Designing a Minibinder for an Mth938-like Protein from Xanthomonadaceae

A binding site that is both greasy and charged poses an awkward problem. Oily side chains want to be covered by other oily side chains, while the acids and bases around them want partners of opposite charge. A small binder has to do both with only a few residues. That is the situation on the Mth938-like domain-containing protein from Xanthomonadaceae, the target here, where a helix and neighboring strands offer a hydrophobic patch edged with charge. The challenger is a 64-residue minibinder made of helices.

Everything below is computed, not measured: the structures are models of the binder and target together, and each verdict on binding is a prediction drawn from them.

The target sequence: MQLTEHRNERQFFLRNADAQSVTVIDRTLRRSLVVSATRIVEDFPAQRPDQIDPAAIESILALEPEVVLLGTGVRAVFPPQSVLAQFLKCGIGLETMDNAAAARTFNVLIGEGRQAVAVFLLSS

The starting binder: SKEERAELRKFINSEEAEILKKNMPPKDKKRYERYKKEFLESDDRSPLAILRIFIMKWLKKMLQ

On the target, V67, L109 and V108 supply much of the grease, with T105 beside them. E95 and E112 are acids at separate points of the site, and R104 and R114 are bases. In the starting model, the binder's helix 4 lies over the greasy part: I50 packs against T105 and V108, and I53 against V67, E95 and L109. R45 and R52 pair with E95. From helix 3, R31, R34 and Y35 all reach E112. Each step below changes a few binder residues in the running best, which is replaced only when a variant is predicted to beat it.

The first step is F54S/K61E. Both residues are on helix 4. F54 only grazes the target's R114, and K61 has no lasting contact. Please excuse the basic question, but what does F54S/K61E do to predicted affinity for the target?

Result: It raises it, by prediction, and the pair becomes the running best. S54 now hydrogen-bonds to R114, while E61 still touches nothing steadily. A small polar side chain plausibly suits a charged neighbor better than an aromatic ring that had little to pack against, though the two changes are not separated.

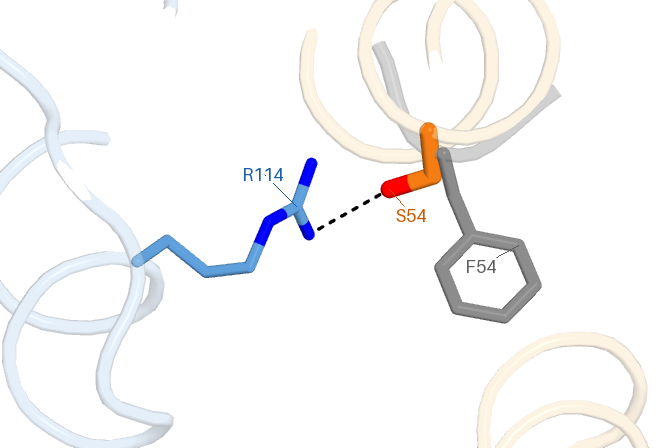
Close-up of F54S, with the old side chain in gray, the new one in orange and the target's R114 in blue. In every panel, a dashed line is a polar contact in that particular model; the text follows the consensus of the predictions, so the two can differ.

Next comes R31H/R52G. On helix 3, R31 packs against the target's E112; on helix 4, R52 forms a salt bridge with E95. Would R31H/R52G make the binder better?

Result: Probably not; it looks far worse, and the running best stays. The model settles on no reliable placement for the variant, so its new contacts can't be read. Glycine has no side chain with which to answer E95, which may be part of the loss.

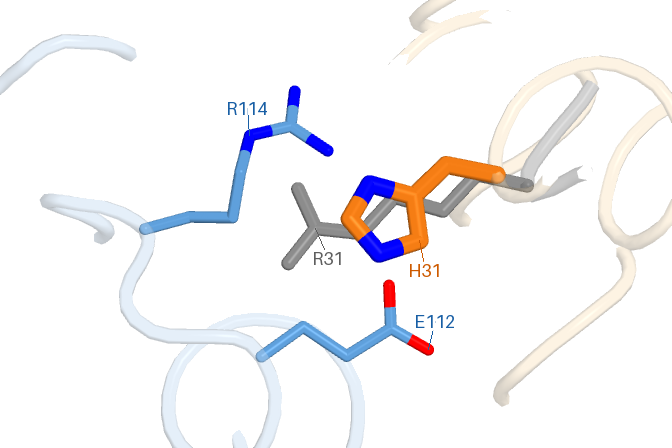
Close-up of R31H laid onto the earlier design's pose, with the target's E112 and R114.

R52K/I53V makes two conservative swaps on helix 4. R52 pairs with the target's E95, and I53 packs against V67, E95 and L109. Does R52K/I53V undermine what the running best already does well against the target?

Result: Yes, the prediction is that it undermines it badly, so the change is dropped. K52 keeps the salt bridge to E95 and packs on it too. V53 still covers V67 and L109 but loses E95, and the binder's E4 now sits near E95 with the same charge. The smaller valine probably fills the site less well, but that seems a modest cause for so large a drop.

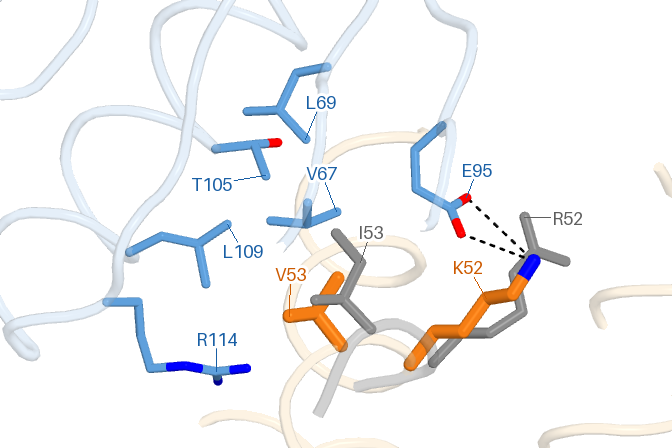
Close-up of R52K and I53V, with the target's V67, L69, E95, T105, L109 and R114.

R31K/R34E/S54F touches two helices. R31 packs on the target's E112, R34 forms a salt bridge with that same acid, and S54 hydrogen-bonds to R114. How does R31K/R34E/S54F alter the way the binder recognizes the target?

Result: Recognition is predicted to worsen, and the running best is kept. K31 does form a salt bridge with E112, but E34 has no steady contact, and F54 is back to grazing R114. The binder's D44 gains a salt bridge with R104. An acid at 34 has the wrong charge for E112, a likely cost, though three changes share the blame.

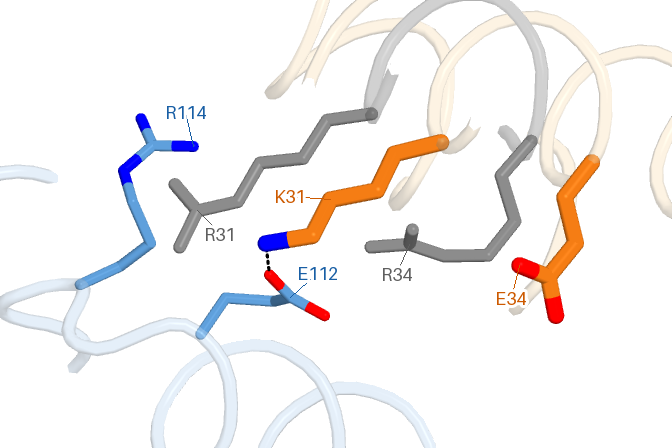
Close-up of R31K and R34E, with the target's E112 and R114.

R31K/R52K keeps the positive charge at both positions. R31 packs on the target's E112, and R52 pairs with E95. Would R31K/R52K likely compromise the hold of the binder on the target?

Result: Yes, likely compromising it, and by a large margin; the running best is unchanged. No dependable pose emerges, so the contacts don't show why. What can be said is that keeping the charge was not enough to keep the prediction.

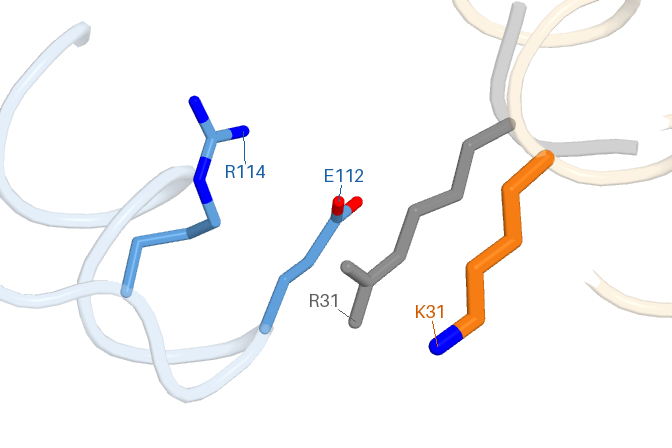
Close-up of R31K laid onto the earlier design's pose, with the target's E112 and R114.

S46Y/I50T alters the start and middle of helix 4. S46 hydrogen-bonds to the target's T105, and I50 packs on T105 and V108. Is S46Y/I50T likely to strengthen binding?

Result: No, it probably weakens it severely, and the running best stands. The model can't place this variant with confidence. Threonine is smaller and more polar than isoleucine, so it is probably a poorer cover for V108, but the bulky tyrosine arrived at the same time.

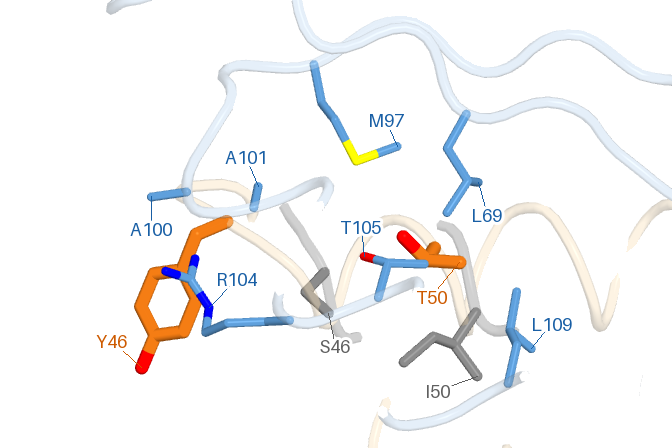
Close-up of S46Y and I50T laid onto the earlier design's pose, with the target's L69, M97, A100, A101, R104, T105 and L109.

A49P/I50M/S54A is three changes along helix 4. A49 lightly brushes the target's E95, M97 and T105, I50 packs on T105 and V108, and S54 hydrogen-bonds to R114. What would A49P/I50M/S54A be expected to do to affinity for the target?

Result: It reduces it greatly, by prediction, and is not carried forward. The modeled pose is too uncertain to interpret. Proline is a poor fit inside a helix, so A49P is a reasonable suspect, but nothing here isolates it.

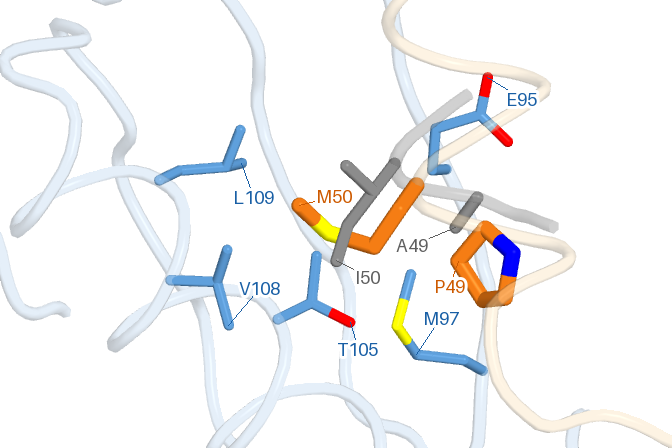
Close-up of A49P and I50M, with the target's E95, M97, T105, V108 and L109.

R31D/Y35R/S54A rearranges the charge on helix 3 and trims helix 4. R31 packs on the target's E112, Y35 both packs on and hydrogen-bonds to E112, and S54 hydrogen-bonds to R114. Would R31D/Y35R/S54A make a better binder?

Result: Probably not; it looks far worse, and the running best holds. R35 forms a salt bridge with E112, and the binder's D44 gains one with R104. But D31 and A54 have no steady contacts. An acid at 31 has the same charge as E112, which probably counts against it.

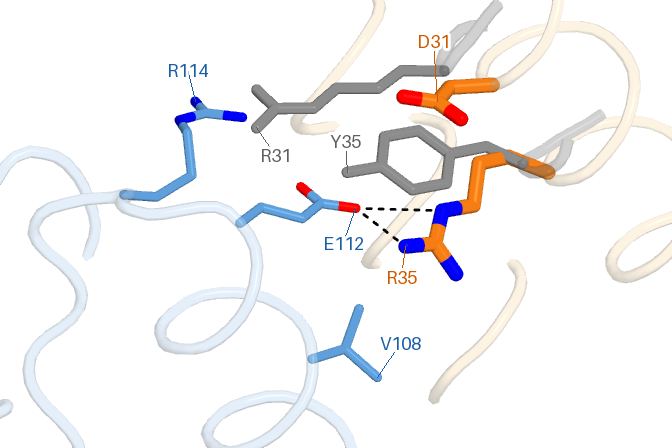
Close-up of R31D and Y35R, with the target's V108, E112 and R114.

I50T/R52H hits a greasy contact and a charged one together. I50 packs on the target's T105 and V108; R52 pairs with E95. Does I50T/R52H undermine what already works in the running best?

Result: Yes, it is predicted to undermine it heavily, and it is set aside. With no trustworthy pose, the new contacts stay unknown. Histidine is a less dependable positive charge than arginine, and threonine is less greasy than isoleucine, so either could plausibly contribute.

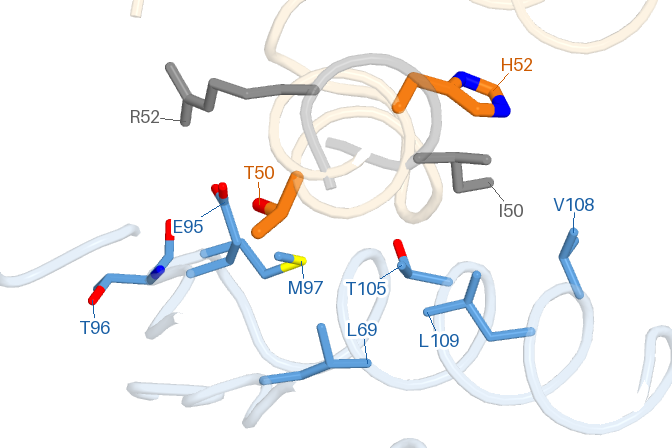
Close-up of I50T and R52H laid onto the earlier design's pose, with the target's L69, E95, T96, M97, T105, V108 and L109.

R31G/K57Q pairs a helix 3 change with one on helix 4. R31 packs on the target's E112. K57 packs on E66 and R114, although its positive charge sits close to R114's. How does R31G/K57Q alter recognition of the target?

Result: Recognition is predicted to worsen sharply, leaving the running best in place. Q57 hydrogen-bonds to both E66 and R114 and removes the clash of like charges, yet that doesn't rescue the variant. G31 has no side chain to offer E112, a plausible reason for at least some of the loss.

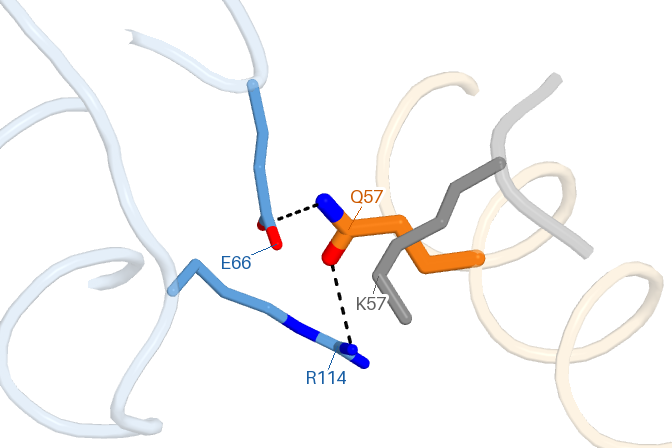
Close-up of K57Q, with the target's E66 and R114.

R31Q/Y35F/I53L makes three swaps of fairly similar size. R31 packs on the target's E112, Y35 packs on and hydrogen-bonds to E112, and I53 packs on V67, E95 and L109. Would R31Q/Y35F/I53L likely compromise the binder's hold on the target?

Result: Yes, the hold is predicted to be much weaker, and the running best remains. Q31 only grazes E112, F35 turns to V108, and L53 keeps V67 and L109 but not E95. D44 on the binder picks up a salt bridge with R104. Two residues that answered E112 have lost charge or polarity, which likely hurts.

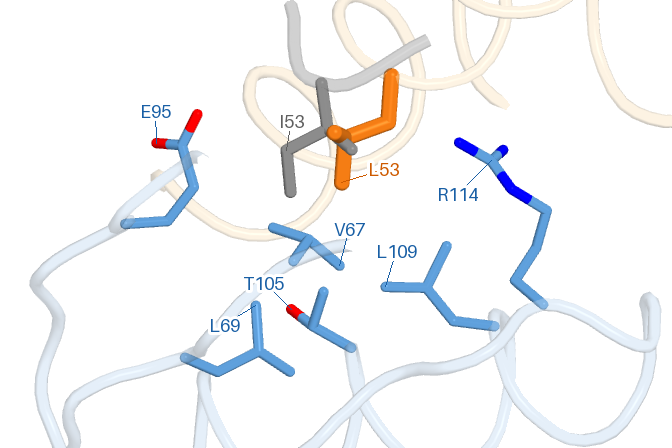
Close-up of I53L, with the target's V67, L69, E95, T105, L109 and R114.

K10E/R52L joins a helix 1 change to one on helix 4. K10 has no steady contact with the target, while R52 forms a salt bridge with E95. Is K10E/R52L likely to strengthen binding?

Result: No, it probably weakens it by a wide margin, so the running best stays put. The variant has no reliable modeled pose. Leucine can't pair with an acid, and since K10 was touching nothing steadily, the loss of R52's charge is the likelier cause.

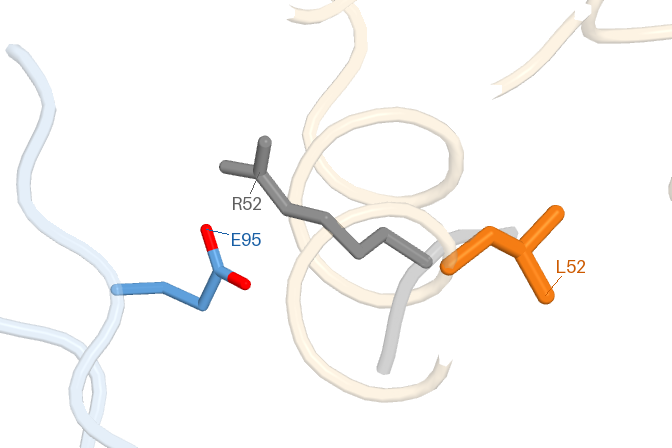
Close-up of R52L laid onto the earlier design's pose, with the target's E95.

Y35R/D44A/S46A spans helix 3, a loop and helix 4. Y35 packs on and hydrogen-bonds to the target's E112, D44 has no steady contact in the running best, and S46 hydrogen-bonds to T105. What does Y35R/D44A/S46A do to predicted affinity?

Result: It raises it, according to the prediction, and all three changes join F54S/K61E in a new running best. R35 forms a salt bridge with E112, A44 touches nothing steadily, and A46 sits lightly against A101, R104 and T105. A positive charge facing E112 is a sensible gain, but Y35R also appeared in a losing combination, so it can't take the credit alone.

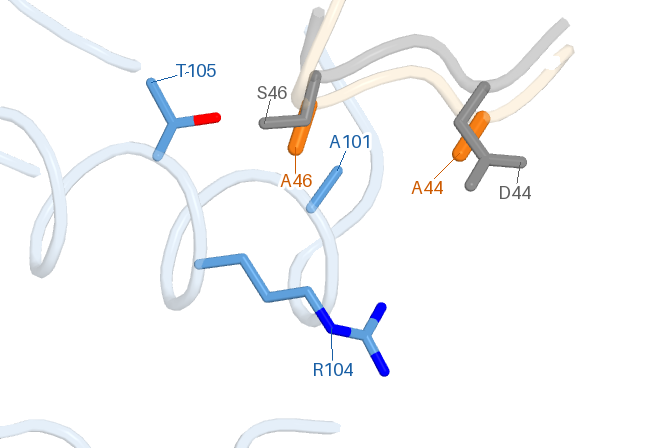
Close-up of D44A and S46A, with the target's A101, R104 and T105.

E4R/R35Y/R45Q starts from that updated design. E4 on helix 1 has no steady contact, and R35 pairs with the target's E112. R45, on helix 4, now does several jobs: a salt bridge with E95, a hydrogen bond to the backbone of T96, and packing on M97 and A101. Would E4R/R35Y/R45Q make the binder better?

Result: Probably not; it looks worse, and the running best is retained. R4 gains a salt bridge with E95, Y35 packs on V108 and E112 and hydrogen-bonds to E112, and A46 packs on A101. Q45 keeps M97 and hydrogen-bonds to D98 and its backbone, but being neutral it gives up the salt bridge to E95, probably a real cost.

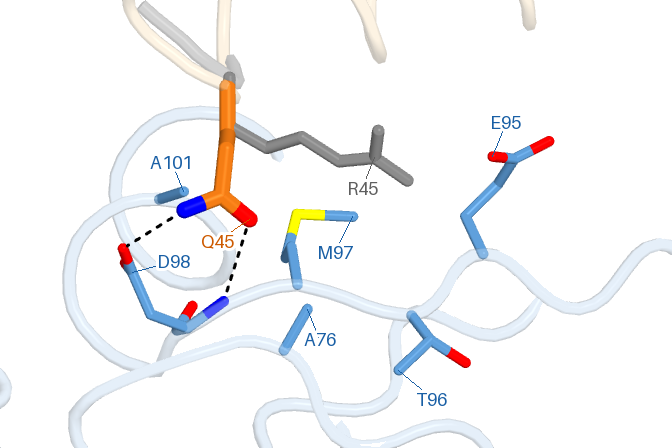
Close-up of R45Q, with the target's A76, E95, T96, M97, D98 and A101.

E4A/A49E/I50E puts two acids side by side on helix 4. E4 has no steady contact, A49 packs on the target's M97, and I50 on T105 and V108. Does E4A/A49E/I50E undermine the strengths of the running best?

Result: Yes, the prediction is a large loss, and the variant is discarded. No firm pose is available. Charged glutamates are ill suited to covering M97 and V108, which probably explains much of it, though the two can't be told apart.

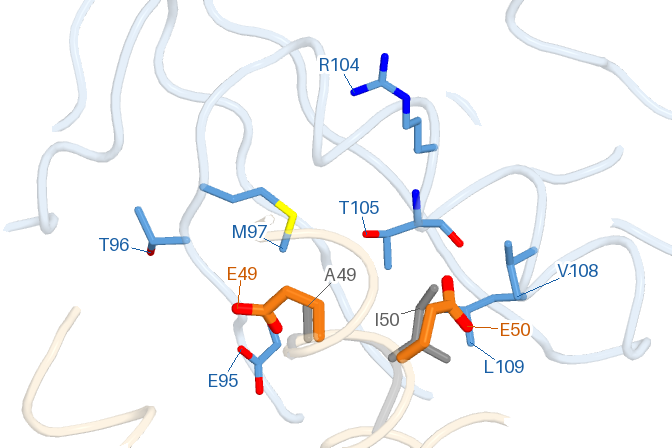
Close-up of A49E and I50E laid onto the earlier design's pose, with the target's E95, T96, M97, R104, T105, V108 and L109.

R31I/R45N/I50L trades two arginines for neutral residues and one greasy residue for another. R31 packs on and pairs with the target's E112. R45 pairs with E95, hydrogen-bonds to the T96 backbone and packs on M97 and A101. I50 packs on T105 and V108. How does R31I/R45N/I50L alter the way the binder recognizes the target?

Result: Recognition is predicted to become far worse, and the running best survives. I31 merely grazes E112, and N45 is left with a hydrogen bond to D98. L50 actually adds L109 to its contacts, R34 pairs with E112, and R52 packs on E95. Losing two positive charges that faced acids probably outweighs those gains.

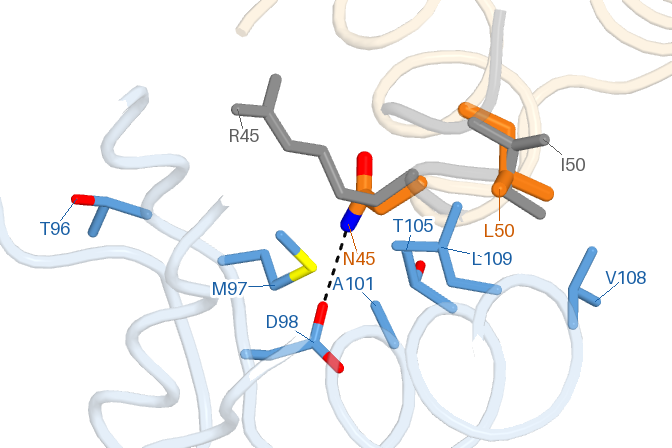
Close-up of R45N and I50L, with the target's T96, M97, D98, A101, T105, V108 and L109.

R31A/K57V/K60R again spans helices 3 and 4. R31 packs on and pairs with the target's E112, K57 packs on R114, and K60 brushes G91. Would R31A/K57V/K60R likely compromise the binder's hold?

Result: Yes, the hold is predicted to be much poorer, so nothing is carried forward. A31 has no steady contact, V57 still packs on R114, and R60 brushes E66 and G91. M56 reaches V67 and E61 pairs with R114, but R45 loses its salt bridge with E95. The likely problem is that both E95 and E112 lose a positive partner.

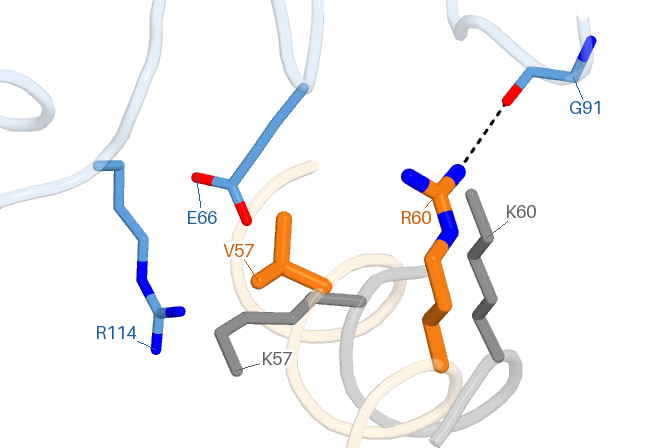
Close-up of K57V and K60R, with the target's E66, G91 and R114.

E4D/R45H/S54E combines changes on helices 1 and 4. E4 has no steady contact. R45 pairs with the target's E95, hydrogen-bonds to the T96 backbone and packs on M97 and A101. S54 lies lightly against R114. Is E4D/R45H/S54E likely to strengthen binding?

Result: No, it probably weakens it greatly, and the running best is untouched. H45 keeps only its packing on M97, and D4 still touches nothing steadily. E54 forms a salt bridge with R114 but also comes near E112, an acid like itself, so its gain probably carries a cost.

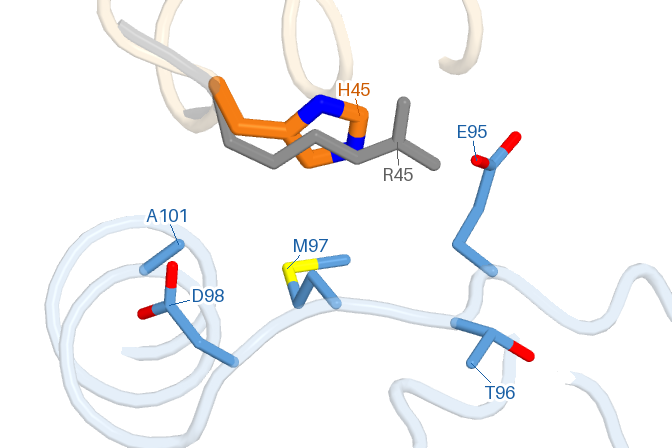
Close-up of R45H, with the target's E95, T96, M97, D98 and A101.

E4I/R45S leaves helix 3 alone. E4 has no steady contact, and R45 has its salt bridge with the target's E95, its hydrogen bond to the T96 backbone and its packing on M97 and A101. What does E4I/R45S do to predicted affinity for the target?

Result: It reduces it by a large margin, in the model's view, and the running best stays. I4 still makes no steady contact, and S45 only skims D98 and A101. Serine is too short and uncharged to replace arginine, so the loss at 45 is the likeliest reason, although a greasy residue at 4 could also matter.

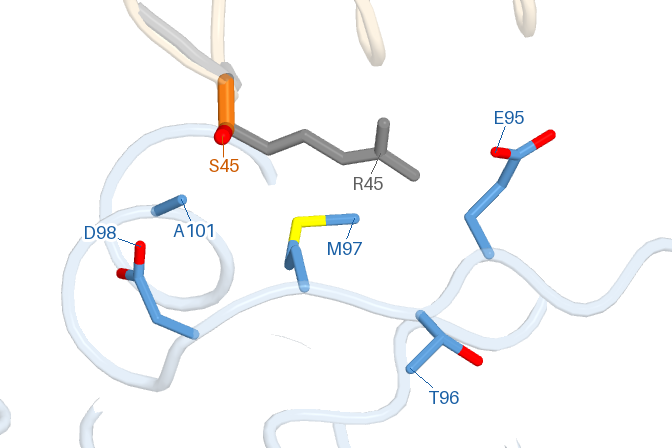
Close-up of R45S, with the target's E95, T96, M97, D98 and A101.

The overall best is therefore the design that came out of Y35R/D44A/S46A, which differs from the start by F54S, K61E, Y35R, D44A and S46A. It is predicted to bind better than the starting binder, with a confidently modeled interface.

The best design: SKEERAELRKFINSEEAEILKKNMPPKDKKRYERRKKEFLESDARAPLAILRISIMKWLKEMLQ

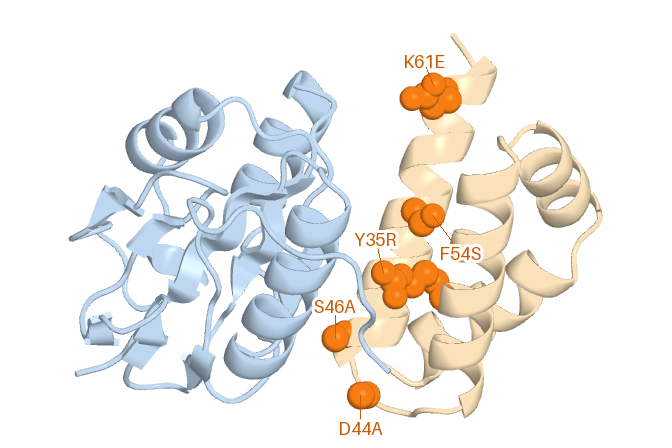
The whole final complex, with the target in pale blue, the binder in pale orange, and the side chains that differ from the start as orange spheres.

So what does this target want from a binder? The predictions favor arginines facing its two acids. R45 and R52 answer E95, and every replacement tried at either position lost, even lysine at 52, which kept the salt bridge in one model. R31 answers E112, and all its replacements lost too, always alongside other changes. At 35, arginine is in the best design and tyrosine also reaches E112, so the preference there is less settled.

Between those charges, the predictions favor grease. I50 covers T105 and V108, and I53 covers V67 and L109. Polar or charged substitutes at 50 lost, but so did combinations with methionine or leucine there, and with valine or leucine at 53. Isoleucine is the safest choice at both, without proof that shape alone decides it. A49 is best left small, since proline and glutamate both appeared in heavy losses.

Near R114, serine at 54 is in the best design, while variants carrying phenylalanine, alanine or glutamate there fell behind. Above all, the predictions advise against placing acids opposite E95 or E112, swapping the key arginines for neutral residues, or counting on one new contact to make up for a lost one. Because most changes came in groups, these are leanings to test at the bench, not rules.